The chemical problem on this helical site is that greasy and aromatic side chains sit among histidines and arginines, so a binder has to cover the first kind while accommodating the second. The target was an ATP-dependent transcriptional regulator containing adenylate cyclase related domains, from Nitrosococcus halophilus, possibly just one domain of it. Nothing here was assayed: the structures and all effects on binding came from a model.

Target sequence: MEAALEDNHAAIILVAQVGAQREEVLARRNVATVLLHLGDWEAAKQQVEEGLALARDLGAKRFIAGFLHNLGSVLAASGQRLEGEACLQEAYGLICESL

Starting 84-residue minibinder: MEEVLKKLKELFNAYKEYDKLILENGGSPELFPIAIDAFNQLQIYFDMFDEAEETGDEELLKELEKYIDESMKEVKKLIKEIKS

The predicted pose of the binder on its target:
């Protein structure tokens, strides 16, 4: 688990240096998913917020929806249920628009 | 192609229902990793559908339909368990 986290962090740095934002978004999603499974909600939230900002720069609605779903899940799991629900609803709304 | 898209939309609605049920049951923290994995998988399925539609890859579409059917069985089981 720790080696996978280090590999993903190194990939994030390299991708940002060469401007391949799409690959960076995927790496941040993978790290966030691992952290969510570990229950590290705060570290996961940080990765999700950074990934969301990049996804919005790309204009990629499905990536935006994925990070919003992660954020909503983190918020709901940590006791911020109303904010979490709003994020989940926005995530599903974006997927529905892309159909 | 239209039948697979219909199934994909049905799976989307089933995952949406599962998320709603998790929230209604007090936001059980142990269930959110499951929901997150399911949502990530759903996005992969939409990407596969887009690729199959763009390239005309019928084998990819058949594989996708199989994955959707399997996921639908699993999410129905998850929904049944949370309601029990």
């Amino acid at each position: 688990m720790e080696a996978a986290l280090e590999d993903n962090h190194a990939a994030i740095i390299l991708v940002a240096q060469v401007g391949a934002q799409r690959e960076e978004v995927l790496a941040r999603r993978n790290v966030a998913t691992v952290l969510l499974h570990l229950g590290d909600w705060e570290a996961a939230k940080q990765q999700v917020e950074e990934g969301l900002a990049l996804a919005r720069d790309l204009g990629a609605k499905r990536f935006i929806a994925g990070f919003l779903h992660n954020l909503g899940s983190v918020l709901a799991a940590s006791g911020q249920r109303l904010e979490g629900e709003a994020c989940l609803q926005e995530a599903y709304g974006l997927i529905c628009e892309s159909l | 192609m239209e039948e697979v898209l219909k199934k994909l939309k049905e799976l989307f609605n089933a995952y949406k229902e599962y998320d709603k049920l998790i929230l209604e049951n007090g936001g059980s923290p142990e269930l959110f990793p499951i929901a997150i994995d399911a949502f990530n998988q759903l996005q992969i399925y939409f990407d596969m559908f887009d690729e199959a539609e763009e390239t005309g890859d019928e084998e990819l579409l058949k594989e996708l339909e199989k994955y959707i059917d399997e996921s639908m069985k699993e999410v129905k089981k998850l929904i049944k368990e949370i309601k029990s």

The binder presented its first and second helices to the target. Below, mutated positions are always the binder's, and the parent sequence means the best design up to that point.

The first mutant changed F to E at position 12, F to I at 39 and F to Y at 46. F12 had rested on target Y92, I95 and C96, F39 on target A65, G66, H69 and Y92, and F46 on target R62, I95 and L99. Together these yielded a looser predicted binder, and the starting design stayed. The model could not place the mutant reliably. A carboxylate against nonpolar surface was a plausible culprit, though any of the three could have contributed.

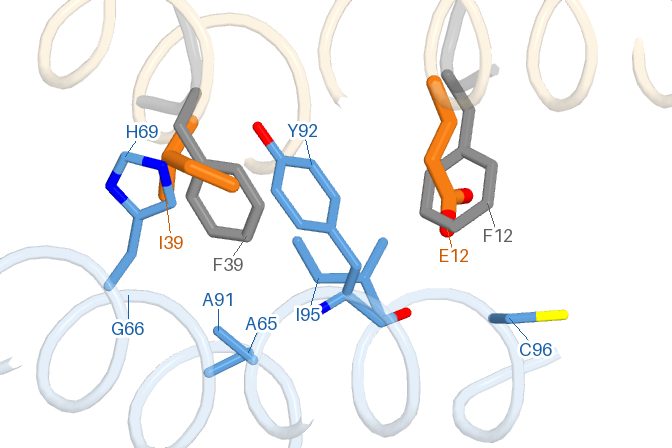
F39I and F12E near target H69, Y92 and I95, with old side chains gray, new ones orange and target residues blue. Each close-up shows one of several predicted models, with close polar atoms joined by dashes; the text counts only contacts that most of the models share.

Next came K to I at position 9, which lay against target L99, and I to V at 36, which touched target L36 and S73. With these made, binding was predicted to be far better, and this became the parent sequence. I9 kept target L99, while V36 kept target L36 and traded S73 for N70. Binder P29 also reached target W41. Isoleucine probably suited a leucine neighbor better than lysine had, and the shorter valine may have let the second helix settle.

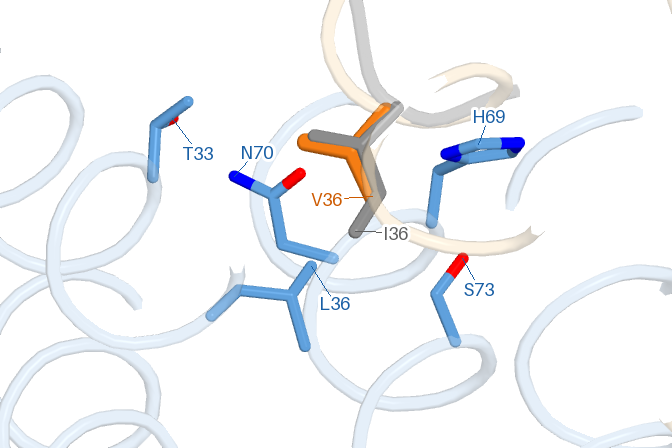
I36V beside target L36, N70 and S73.

F to Y at position 32 was paired with D to Q at 47. F32 had covered target S73, A76 and A77, and D47 had formed a salt bridge with target R62. The modelled binder appeared to bind just as tightly, so the parent stayed. Y32 covered the same patch and Q47 had no lasting contact, suggesting that this salt bridge was dispensable.

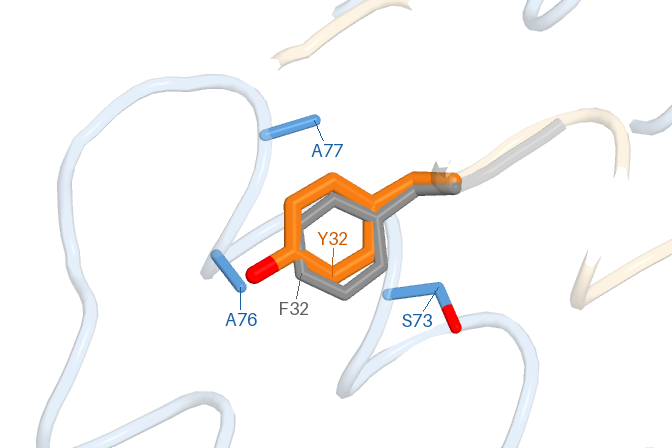
F32Y beside target S73, A76 and A77.

K to I at position 16, which leaned on target Y92, came with E to K at 24, which had no stable partner. The pair appeared neutral in the predictions and was not kept. I16 still met target Y92 and K24 stayed free. Presumably lysine's hydrocarbon stem already did what isoleucine could.

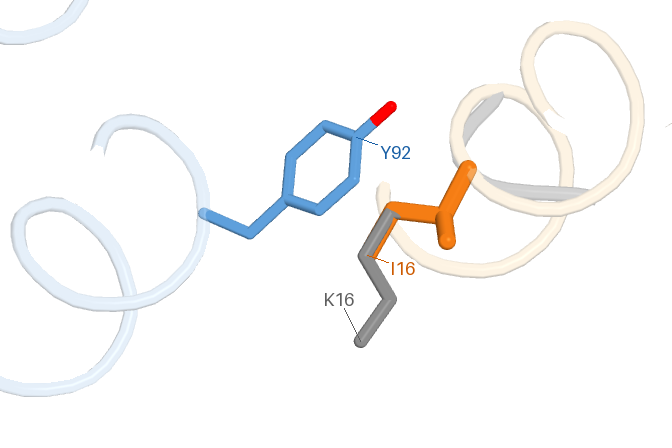
K16I against target Y92.

Another mutant took F to Y at position 12, on target Y92, I95 and C96, and G to F at 27, a loop residue that grazed target A76. It was expected to bind less avidly than the parent and was dropped. Y12 added a hydrogen bond to the backbone of target Y92 and F27 settled on target A76, but binder I9 lost target L99 and binder Q43 lost its bond to the target R62 backbone. The additions may have disturbed the fit elsewhere.

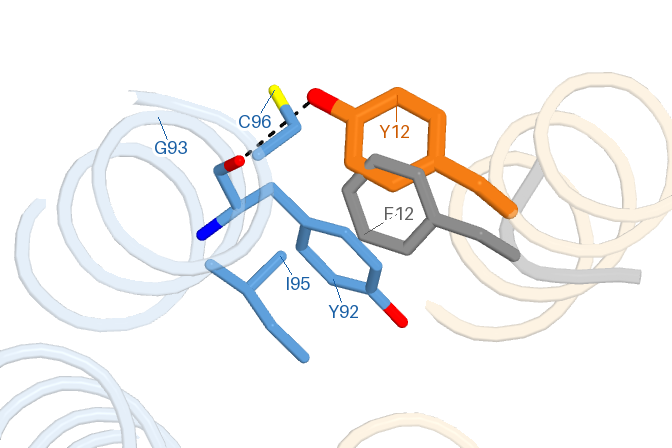
F12Y among target Y92, I95 and C96.

L to V at position 23, N to L at 40 and F to I at 46 went in together. L23 had touched target R81 and E85, N40 had met target R29 and hydrogen-bonded to T33, and F46 had spanned target R62, I95 and L99. This variant was predicted to be better able to bind and became the parent. V23 kept its partners, L40 only brushed target R29, and I46 held target I95 and L99. Binder L8 and F12 now reached target L99, so less bulk at 46 may have let the first helix close in.

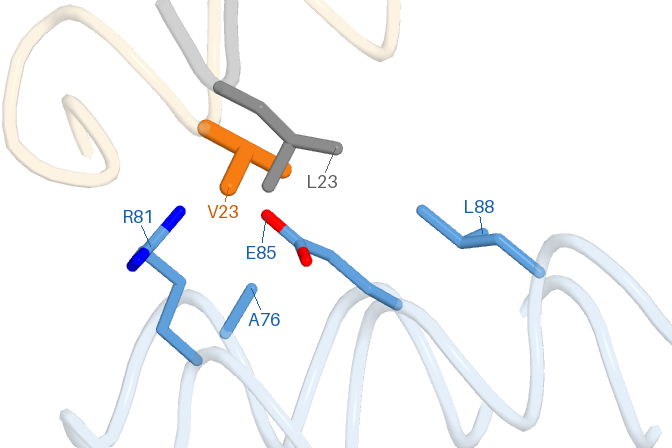
L23V near target R81, E85 and L88.

Then came D to S at position 19, F to S at 32 and V back to I at 36. D19 had hydrogen-bonded to target H69 and Y92, F32 had covered target S73, A76 and A77, and V36 had touched target L36. The set yielded a much looser predicted binder and was discarded. The binder shifted: S19 touched target Y92 without either hydrogen bond, S32 lost contact, and I36 moved to target H37. Serine was probably too short for either job.

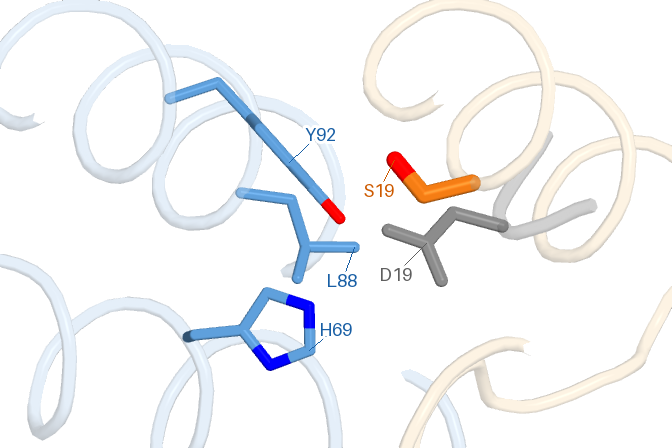
D19S near target H69, L88 and Y92.

L to T at position 8 was combined with I back to K at 9. L8 had rested on target L99, which I9 only skimmed. With these in place, binding was likely to be far poorer in the model, and the parent stood. T8 hardly reached target L99, though K9 lay against it, and binder I46 lost target I95. The likely cost was weaker hydrophobic cover at this end of the site.

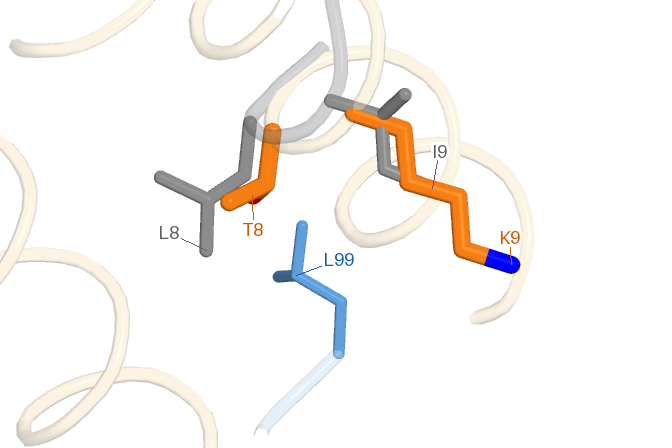
L8T and I9K beside target L99.

P to K at position 29, on target W41, accompanied F to I at 32, on target S73, A76 and A77. The binder was computed to bind about as tightly, and neither mutation was carried forward from this mutant. K29 touched target W41 and A77, and I32 touched target W41, S73 and A77. Apparently this patch did not require an aromatic ring.

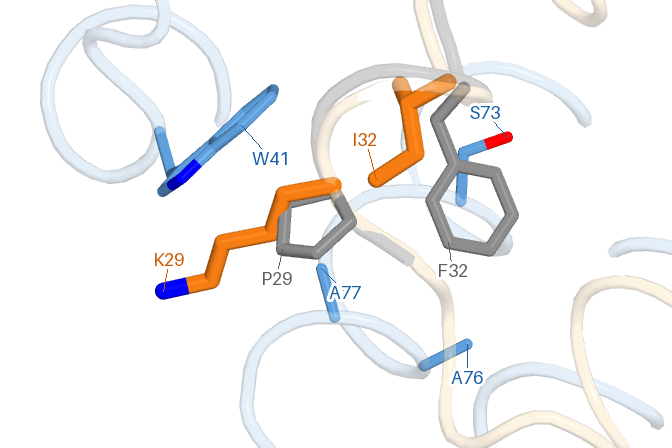
F32I and P29K around target W41, S73 and A77.

A to F at position 35 and L to N at 42 altered residues that just grazed target H69 and I95, respectively. In the predictions this severely compromised binding, and it was not kept. F35 only skimmed target H69 and S73, N42 had no lasting contact, and binder L8 and F12 both lost target L99. The original residues may have mattered mostly for packing the binder's own helices.

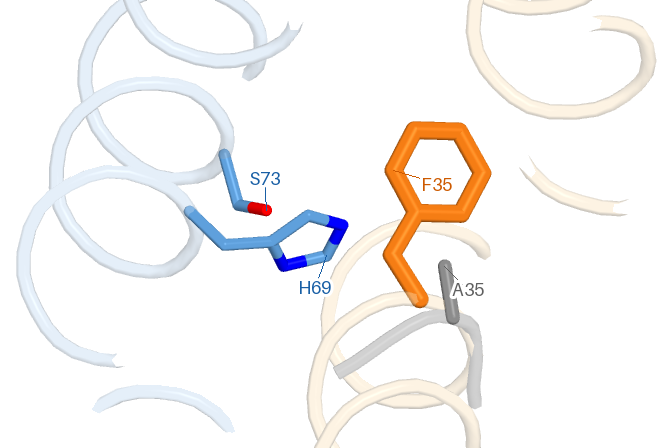
A35F near target H69 and S73.

D to N at position 19, the hydrogen-bond partner of target H69 and Y92, came with A to P at 35, at the fringe of target H69. This mutant was expected to bind far less avidly, leaving the parent unchanged. No trustworthy bound arrangement emerged. Asparagine removed the charge and proline could have kinked the second helix, and either might have been enough.

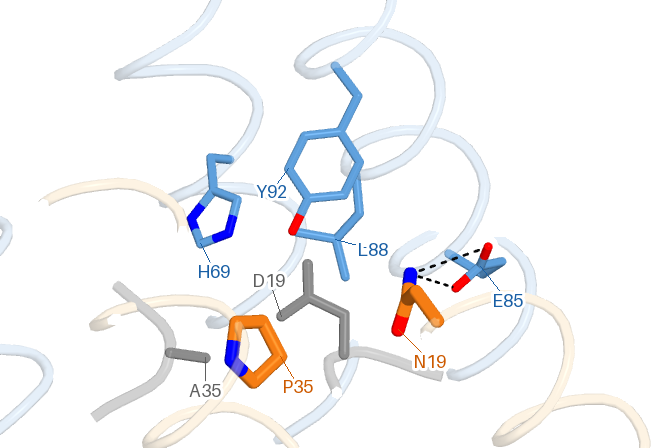
D19N and A35P near target H69 and Y92.

F to I at position 32 returned, now with I to A at 46. F32 had sat on target S73, A76 and A77, and I46 on target I95 and L99. The variant was predicted to be better able to bind and became the parent. I32 met target W41 and S73, A46 touched target R62, binder L5 reached target L99, and binder Y15 packed and hydrogen-bonded with target Y92. Since I32 had been neutral alongside K29, added room at 46 was a tempting explanation, but it was never tested alone.

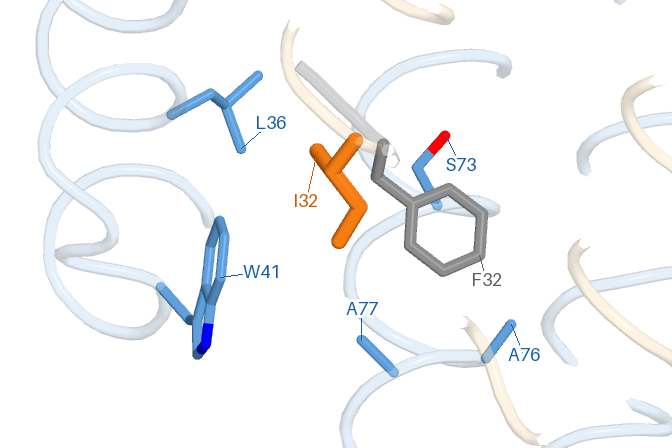
F32I among target W41, S73, A76 and A77.

V to I at position 23, on target A76 and R81, was joined by Q to N at 43, on target R62. These yielded a predicted binder equivalent to the parent, which stayed. I23 extended to target E85 and L88, and N43 hydrogen-bonded to the target R62 backbone. The extra contacts did not explain the flat result.

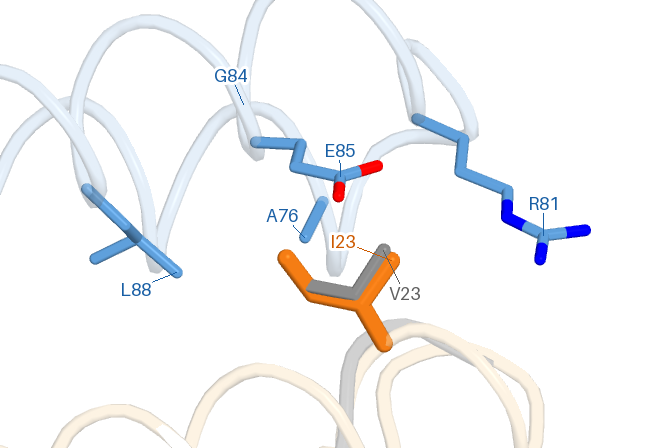
V23I near target A76, R81, E85 and L88.

Another mutant carried D to I at position 19, F to H at 39 and A to Q at 46. D19 had bonded to target H69 and Y92, F39 had nestled among target A65, G66, H69, A91, Y92 and I95, and A46 had touched target R62. With these made, predicted binding was far poorer, and the parent remained. The model found no dependable placement. Isoleucine could not make aspartate's hydrogen bonds, and histidine brought polarity into a largely nonpolar hollow, so both were suspects.

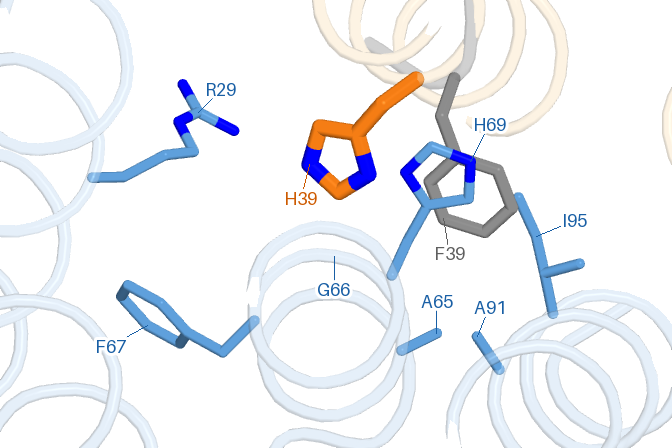
F39H, laid onto the parent's pose, among target A65, G66, H69 and I95.

F to Y at position 12, on target I95, C96 and L99, was tried with I to S at 32, on target W41 and S73. The modelled binder appeared to bind less tightly and was set aside. Y12 kept the same neighbors, while S32 lost its hold. Both substitutions had appeared in weaker predicted binders before, consistent with a nonpolar preference at one or both positions.

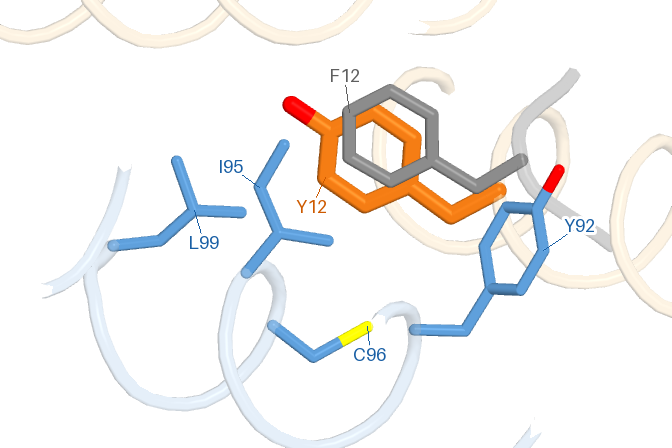
F12Y beside target I95, C96 and L99.

I to L at position 9, which skimmed target L99, came with K to F at 16, on target Y92. The pair appeared neutral by computation and was not adopted. L9 touched target C96, and F16 spread over target L88, Q89 and Y92. As with isoleucine earlier, more hydrophobicity at 16 seemed to buy nothing.

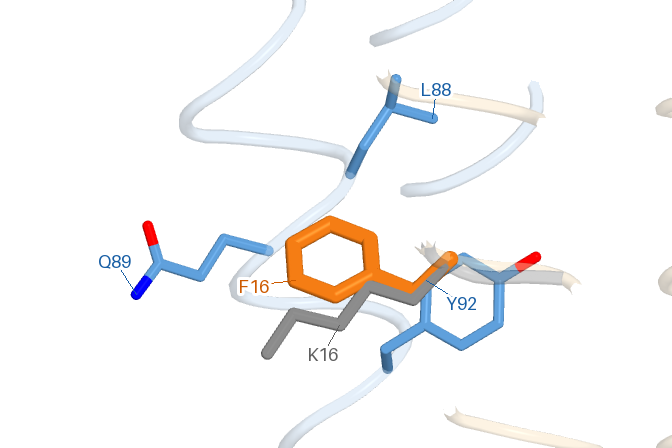
K16F against target L88, Q89 and Y92.

P to K at position 29, P to I at 33 and D to T at 50 replaced residues that touched target W41, touched target H37 and formed a salt bridge with target R62, respectively. This mutant was expected to bind much as the parent did, so the parent stayed. K29 kept target W41, I33 added target L36, and T50 hydrogen-bonded to target R62. Each replacement preserved its partner, which probably explained the tolerance.

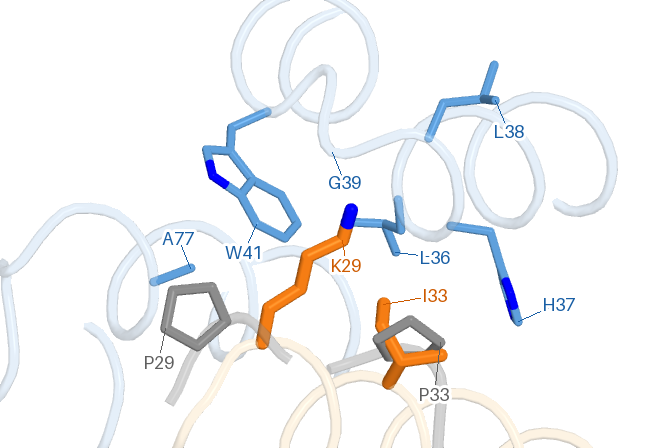
P33I and P29K near target L36, H37 and W41.

The best design overall was therefore the parent sequence carrying I9, V23, I32, V36, L40 and A46. It had a confidently modelled interface and was predicted to bind far better than the start.

Final sequence: MEEVLKKLIELFNAYKEYDKLIVENGGSPELIPIAVDAFLQLQIYADMFDEAEETGDEELLKELEKYIDESMKEVKKLIKEIKS

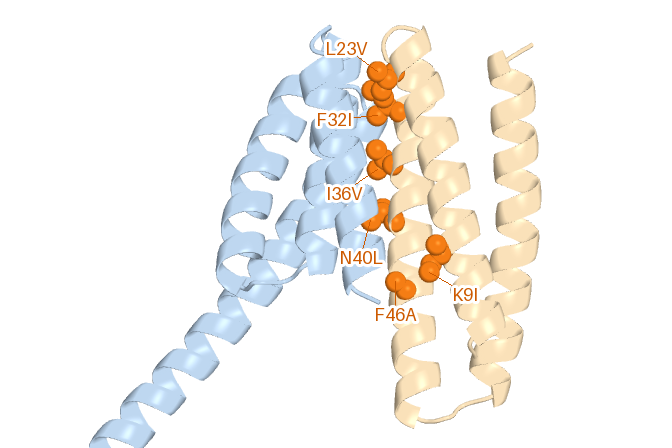
The final complex, with the target pale blue, the binder pale orange and side chains that differ from the start as orange spheres.

For this target, the predictions favored nonpolar cover of its I95, C96 and L99 by binder L5, L8 and F12, with an aliphatic residue at 9. In the middle they favored binder F39 in the hollow by target A65 and G66, and binder D19 hydrogen-bonded to target H69 and Y92. Every mutant that replaced F12, D19 or F39 fared worse, although always with other mutations present. Toward target L36, W41 and S73, they favored valine at binder position 36 and isoleucine or an aromatic at 32. Alanine was the preferred residue at 46, while 16, 23, 29, 33 and 43 were tolerant, and either salt bridge to target R62 could apparently be spared. The predictions argued against serine at 32, polar replacements at 8, 12, 39 or 42, and bulk or proline at 35.